Target, a cupin domain protein from Planctomycetia: MAINHAPPAEIIHLQPLGAQIGSLKTHTLFKTDVMEAIRLVLPAGKQIAEHKAPGEITVQCLEGCVKFSVGETTHEMTAGDLLYLEAAQPHAVEALTDSSVLVTLILNKTH

Starting design, an 89-residue minibinder: SMTFEELAEASKREIRAAVARGATVEQLEYLKLEIGWEFTLRYAALDPADDPQDDGTPAGIDARQYREMQKYLGEFEAVADELIRRAKQ

Backbone model:
Amino acid sequence: MAINHAPPAEIIHLQPLGAQIGSLKTHTLFKTDVMEAIRLVLPAGKQIAEHKAPGEITVQCLEGCVKFSVGETTHEMTAGDLLYLEAAQPHAVEALTDSSVLVTLILNKTH
Amino acid sequence: SMTFEELAEASKREIRAAVARGATVEQLEYLKLEIGWEFTLRYAALDPADDPQDDGTPAGIDARQYREMQKYLGEFEAVADELIRRAKQ
């Protein structure tokens, strides 16, 4: 399901989705030539297996609890926790409870 | 919305077109990462399978949808890797 991207200078509301996690889907909040912001909507048990991003990302847990793996390290992230990764750094996510996560990707335009 | 198969076919066309336009090895590697990210986001946007344990795997993995994504992403990556290998020569 596609959701319209937010226009610039308009508020995006990121309050917890709560029960809506079961009915909403992961979606892009906005994408520009240099940035992409995505809300991951992860029902309990949903996994996103190891993958890489084409640029630097931040990963911020908005609600719930996720297991975030980077190499041999695994973190449990809850609401308010944030980390960042370099481009092409392998990582994986598993929702331990109904969760949502804000991911912001910085795109390198020199390519 | 595209299926994983359709996304893989479009992605193969895209990277072949980049080669035809003279893309460098660095540009091809970046495009491969970008396309892999697109597969990942498509998978992340799917509902958990109605039956997340359709092949007996533990809960928390949608094994059917994940296997389909891996199949077609793998097909794309094989094409991309070959094109990158040729560009290095």

The site combines a nonpolar patch on the target's strands (Ile38, Val103, Leu105) with a loop running from His51 to Pro54. Alongside lies a more polar stretch that includes the target's Lys25, Thr26, Lys46 and Gln47. The binder lays its second helix across this surface, with the following loop and third helix reaching the polar part. All structures and binding outcomes here are computational estimates, and none has been measured.

The first design changes binder Asp47 to Thr and is predicted to keep the affinity of the start. This loop residue trades a salt bridge with target Lys25 for packing against it, while binder Asp50 picks up the salt bridge, which may make up for the lost charge. The start remains the running best.

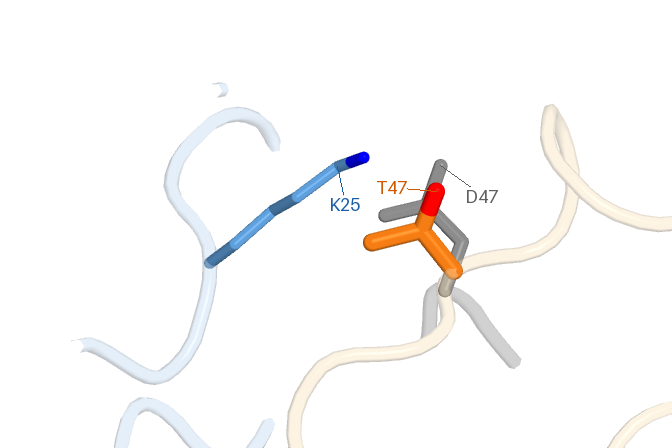
Asp47 to Thr beside target Lys25, with the old side chain gray, the new one orange and the target blue. Dashes in these pictures mark polar contacts in a single prediction; the text goes by what most predictions agree on, which may be fewer bonds.

One would expect the Val25 to Ala variant to bind about as tightly as the running best. Neither side chain at this spot on binder helix 2 makes lasting contact with the target. Some contacts shift elsewhere, to no apparent net effect, and the change is dropped.

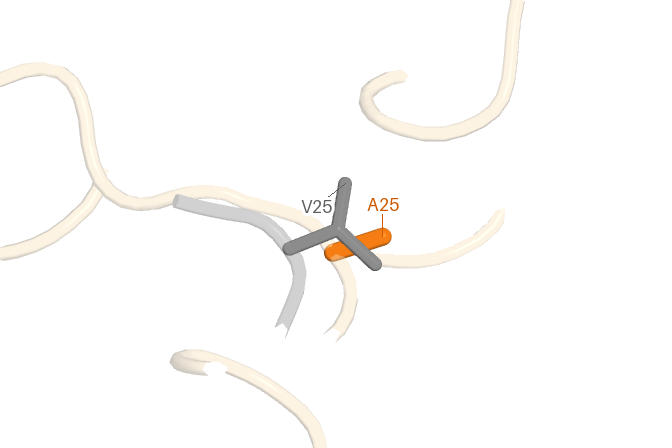
Val25 to Ala, with no target residue near enough to draw.

Following Gly60 to Asn, predicted binding is essentially unaltered. The glycine, in binder helix 3, forms a backbone-to-backbone hydrogen bond with target Gln47, whereas the asparagine has no consistent partner. Binder Ile61 also leaves that glutamine, suggesting these contacts contribute little. Gly60 stays.

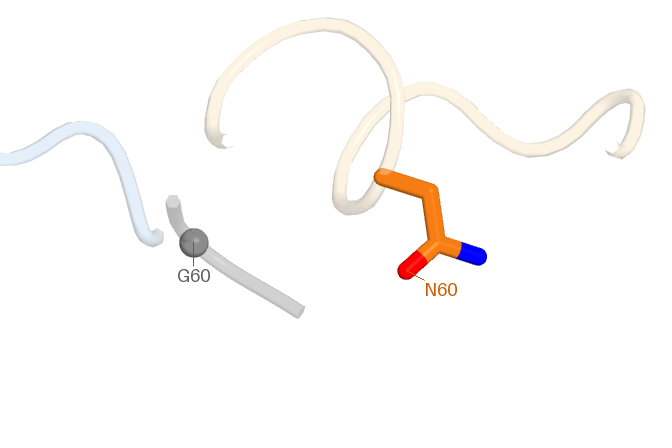
Gly60 to Asn, with the old binder overlaid on the new pose and no target residue near enough to draw.

Changing Trp37 to Phe is predicted to leave the binder about as able to bind. The tryptophan reaches from helix 2 to the target's Ile38, His51, Ala53, Pro54, Val103 and Leu105, and hydrogen-bonds to its Glu36. Phenylalanine gives up Glu36 and Val103 but holds the rest, so an aromatic ring on this patch probably matters more than the hydrogen bond. Trp37 is retained.

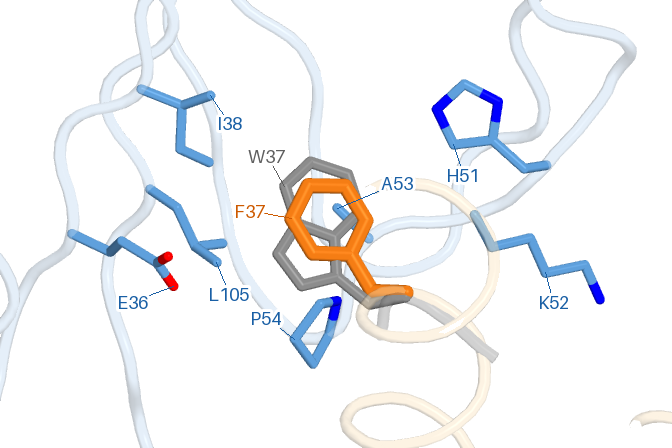
Trp37 to Phe among target Glu36, Ile38, His51, Pro54 and Leu105.

The Tyr43 to Phe variant is expected to match the affinity of the running best. With or without its hydroxyl, this helix 2 ring only grazes target Lys46 and Gln47, so there seems little to lose. The tyrosine stays.

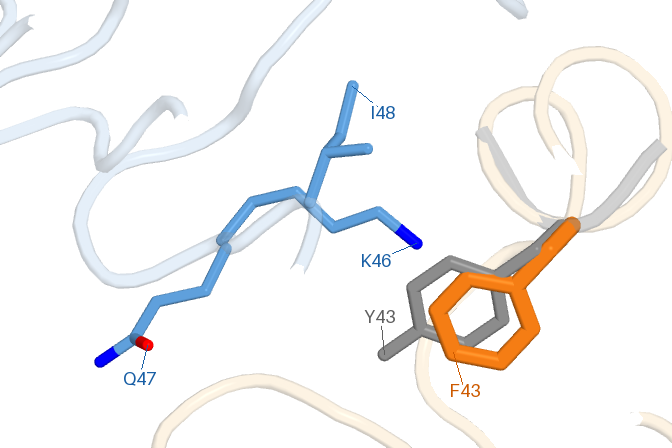
Tyr43 to Phe near target Lys46, Gln47 and Ile48.

One would expect Gly60 to Lys to give about equally tight binding. As with asparagine, the backbone hydrogen bond to target Gln47 disappears, and the new side chain finds nothing to settle against. The position appears tolerant, and the running best is unchanged.

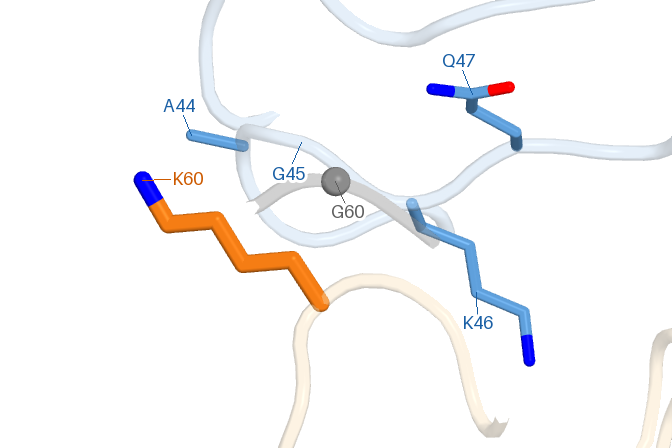
Gly60 to Lys near target Ala44, Gly45, Lys46 and Gln47.

After Pro48 to Ile in the binder's loop, modelled binding is much the same. Proline rests against target Pro43, while isoleucine meets target Lys46 instead, and binder Ala45 slips off target Thr26. It looks like an even trade and is not carried forward.

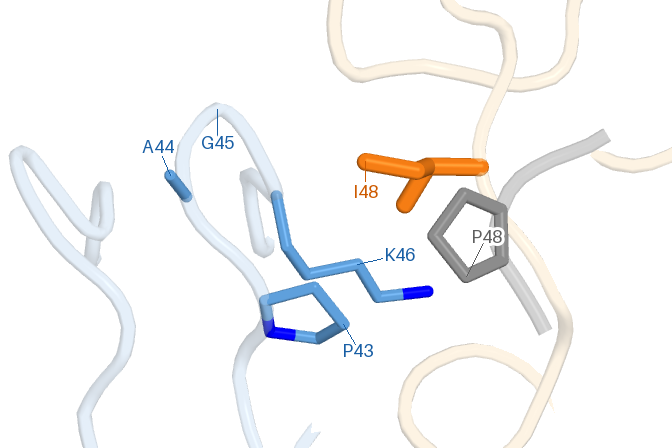
Pro48 to Ile beside target Pro43, Ala44, Gly45 and Lys46.

Glu34 to Lys is predicted to leave the binder better able to bind. Both side chains lie against target Pro54 from helix 2, so the contacts do not explain the gain. Reversing the charge might improve longer-range electrostatics or suit the binder's own helix, but that is conjecture. This design becomes the running best.

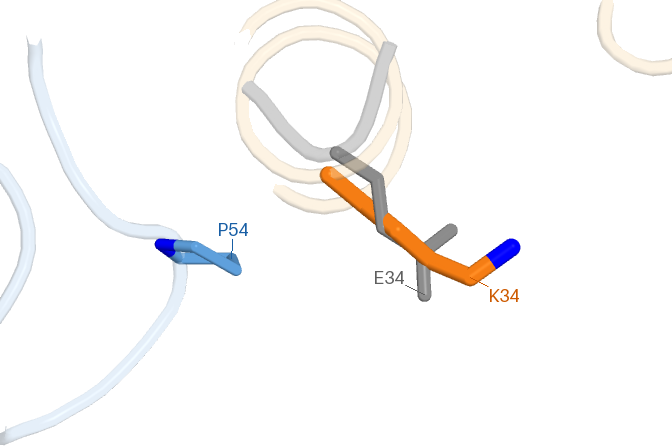
Glu34 to Lys next to target Pro54.

With Lys34 in place, the Ala45 to Met variant is predicted to keep the same affinity. The longer side chain, at the end of helix 2, still touches target Thr26 and extends to target His27. Binder Ala44, however, loses its packing with that threonine, and binder Glu26 leaves target His111. These effects may cancel, and Ala45 stays.

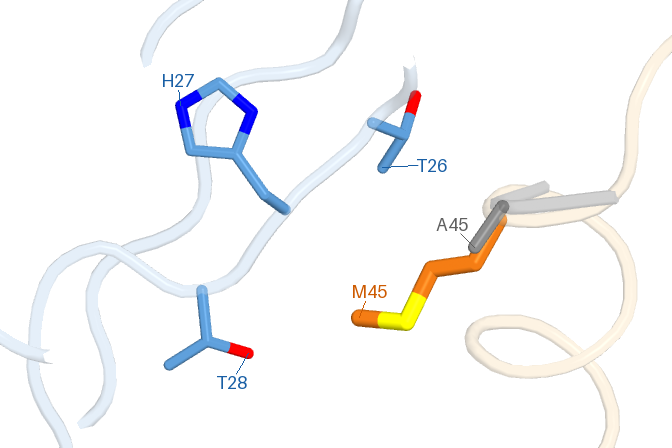
Ala45 to Met beside target Thr26, His27 and Thr28.

One would expect the Leu33 to Ser variant to bind more weakly than the running best. The leucine on helix 2 nestles against target Lys52, Pro54 and Ala88, of which serine reaches only Pro54. The salt bridge from binder Asp47 to target Lys25 also goes. Lost nonpolar coverage is the likely cost, and the change is discarded.

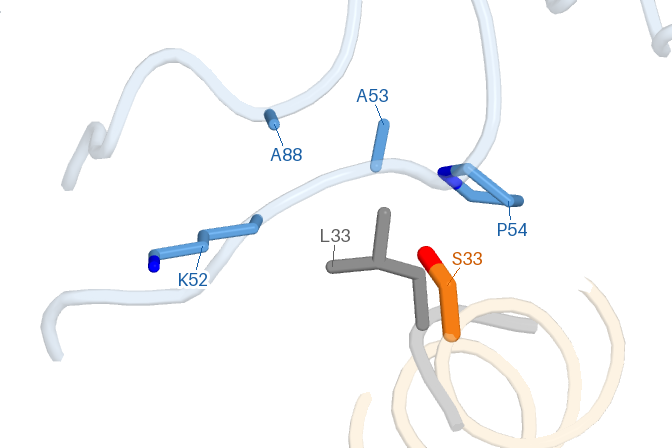
Leu33 to Ser facing target Lys52, Ala53, Pro54 and Ala88.

Following Leu33 to Phe, predicted binding is sharply reduced. The ring keeps all of leucine's partners and adds target Ala53, and new polar contacts appear elsewhere, so contacts alone do not account for the drop. A bulky, rigid ring may keep the helix from seating comfortably against these loops. Touching more residues need not mean a better fit, and Leu33 stays.

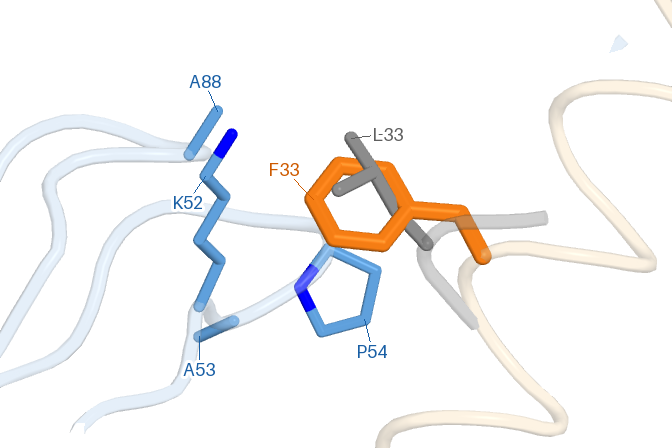
Leu33 to Phe facing target Lys52, Ala53, Pro54 and Ala88.

Tyr66 to Gln, in helix 3, is expected to make the binder better able to bind. Tyrosine leans on target Ala49, whereas glutamine hydrogen-bonds to its backbone. Binder Tyr43 now lies against target Lys46 and bonds to the backbone of target Gln47, which loses its bonds to binder Ala59 and Gly60. Binder Asp50 also replaces Asp47 in the salt bridge to target Lys25. A slim, flexible amide plausibly suits this exposed backbone better than a ring does. Gln66 joins Lys34 in the running best.

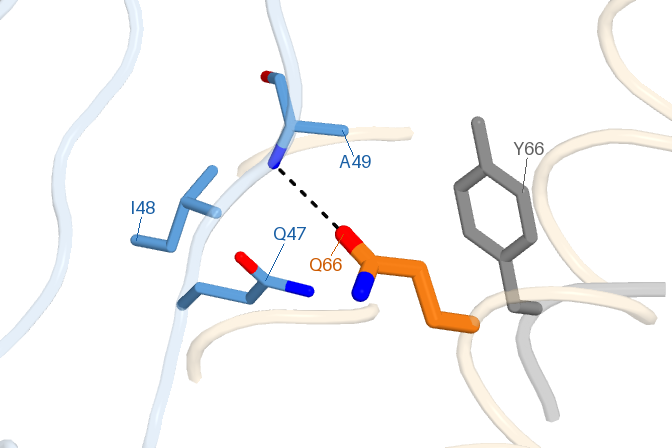
Tyr66 to Gln along target Gln47, Ile48 and Ala49.

The Ala45 to Asp variant is predicted to lose a great deal of affinity. Both residues only brush target Lys25 and Thr26, and the loss of packing between binder Asp62 and target Lys46 hardly explains so large a fall. One possibility is that the carboxylate sheds water without gaining a partner. Aspartate is also a poor helix former. The change is rejected.

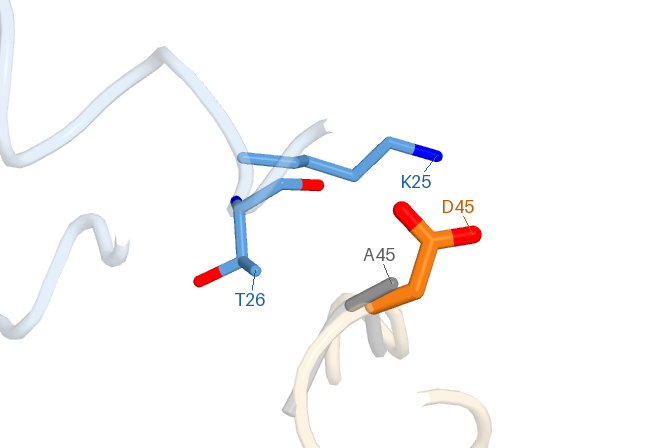
Ala45 to Asp near target Lys25 and Thr26.

One would expect Ala45 to Ser to bind about as tightly as the running best. Serine turns a glancing contact into a hydrogen bond with the backbone of target Thr26, perhaps just repaying the cost of taking its hydroxyl out of water. Since serine and methionine are both tolerated, aspartate's trouble is more likely charge than size. Alanine stays.

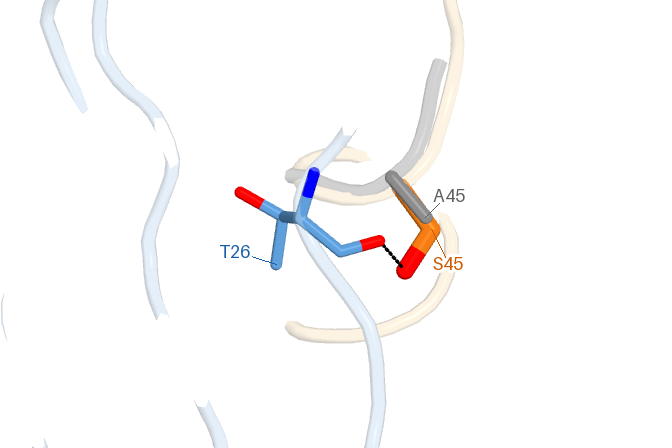
Ala45 to Ser beside target Thr26.

With Leu33 changed to Ile, computed binding is about level. Isoleucine holds target Lys52 and Pro54 and exchanges target Ala88 for Ala53, though binder Gln66 loses its bond to target Ala49 and binder Asp62 its packing with target Lys46. Set beside serine and phenylalanine, this suggests a preference for a medium-sized aliphatic side chain. Leucine is retained.

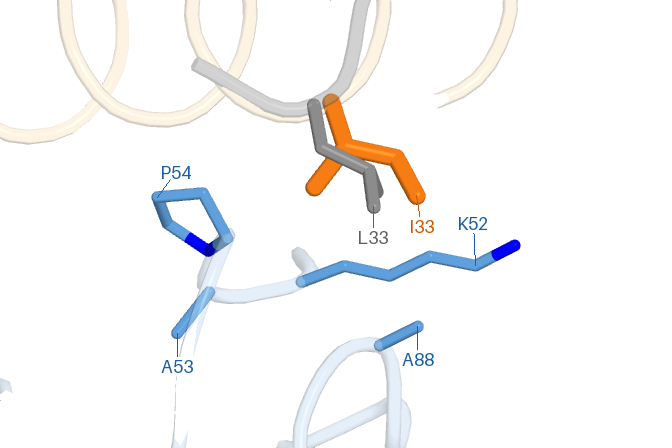
Leu33 to Ile facing target Lys52, Ala53, Pro54 and Ala88.

Tyr43 to Phe, now alongside Lys34 and Gln66, is predicted to leave the binder about as able to bind. This time removing the hydroxyl costs a hydrogen bond to the backbone of target Gln47, but the ring still sits against target Lys46 and Ile48, and binder Gln66 gains packing with target Ala49. The ring seems to be the more useful part. The running best keeps Tyr43.

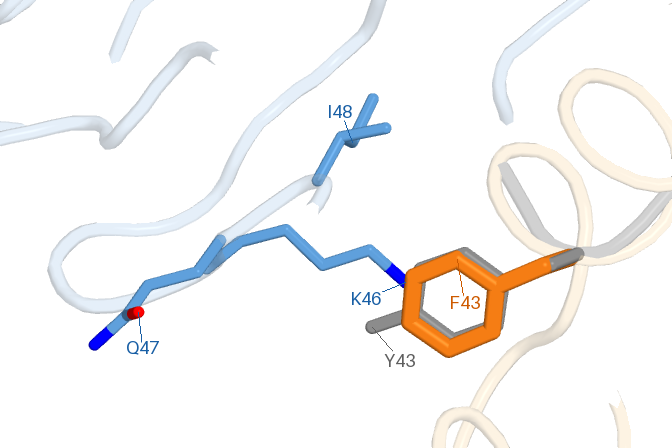
Tyr43 to Phe against target Lys46, Gln47 and Ile48.

Made on the current running best, the Asp47 to Thr variant is predicted to gain affinity. The aspartate now scarcely reaches target Lys25, while threonine packs against it. Binder Leu46 adds a backbone hydrogen bond to target Lys46, which loses its packing with binder Asp62, and binder Gln66 settles against target Ala49. The same change is neutral in the starting design, possibly because there Asp47 has a salt bridge to give up, whereas here Asp50 already supplies it. Thr47 is carried forward.

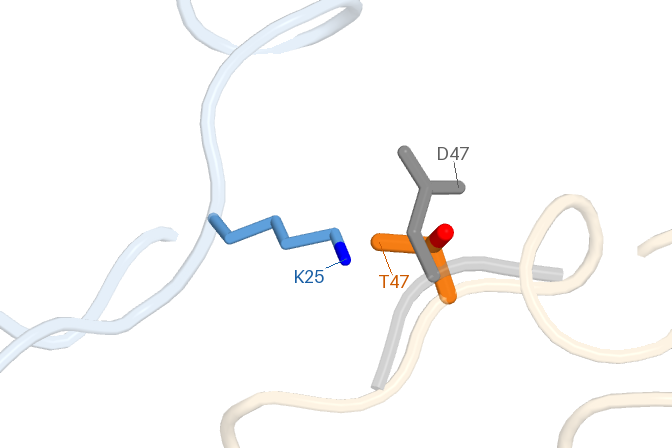
Asp47 to Thr beside target Lys25.

One would expect the Gln66 to Tyr variant to bind far more weakly than the running best. Tyrosine still touches target Ala49 but lacks glutamine's hydrogen bonds to the backbone of target Gln47 and Ala49, and binder Tyr43 comes away from target Ile48. This reversal supports the idea that glutamine both satisfies the backbone and leaves room for the neighbouring ring. Gln66 stays.

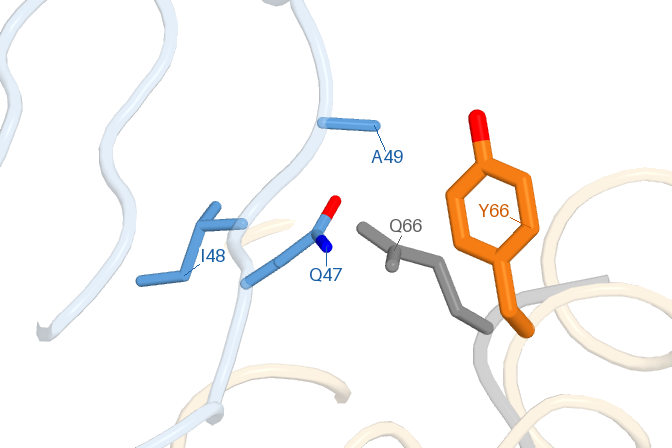
Gln66 to Tyr along target Gln47, Ile48 and Ala49.

The best design overall carries Glu34 to Lys, Asp47 to Thr and Tyr66 to Gln. It is predicted to bind far better than the start, and its interface is modelled with confidence.

Its sequence: SMTFEELAEASKREIRAAVARGATVEQLEYLKLKIGWEFTLRYAALTPADDPQDDGTPAGIDARQQREMQKYLGEFEAVADELIRRAKQ

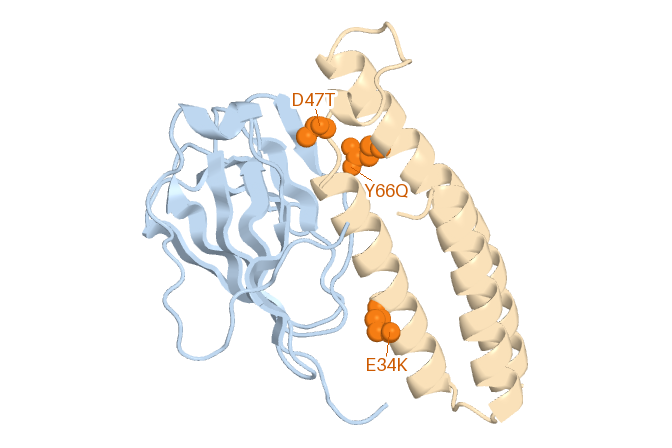
The final complex, with the target pale blue, the binder pale orange and the side chains that differ from the start as orange spheres.

Against this target, the predictions favor a helix with a well-fitted nonpolar face. Binder Trp37 covers the patch around target Ile38 and Leu105, and phenylalanine does about as well. It is flanked by binder Tyr30, Thr40, Leu41 and Ala44, whose alternatives are untested. Binder position 33 does best with leucine or isoleucine against the target's Lys52 to Pro54 loop, and position 34 does better with lysine than glutamate, for reasons the contacts leave open.

Along the polar stretch, the predictions favor glutamine at binder position 66, bonding to the backbone of target Gln47 and Ala49, with either tyrosine or phenylalanine at position 43 lying on target Lys46 and Ile48. Binder Asp50 and Asp62 pair with target Lys25 and Lys46, respectively, and threonine at binder position 47 helps once Lys34 and Gln66 are present. Binder positions 25, 48 and 60 accept the changes tried, and position 45 accepts uncharged alanine, serine or methionine. The choices to avoid in the binder are serine at 33 and, with the largest predicted losses, phenylalanine at 33, aspartate at 45 and tyrosine at 66.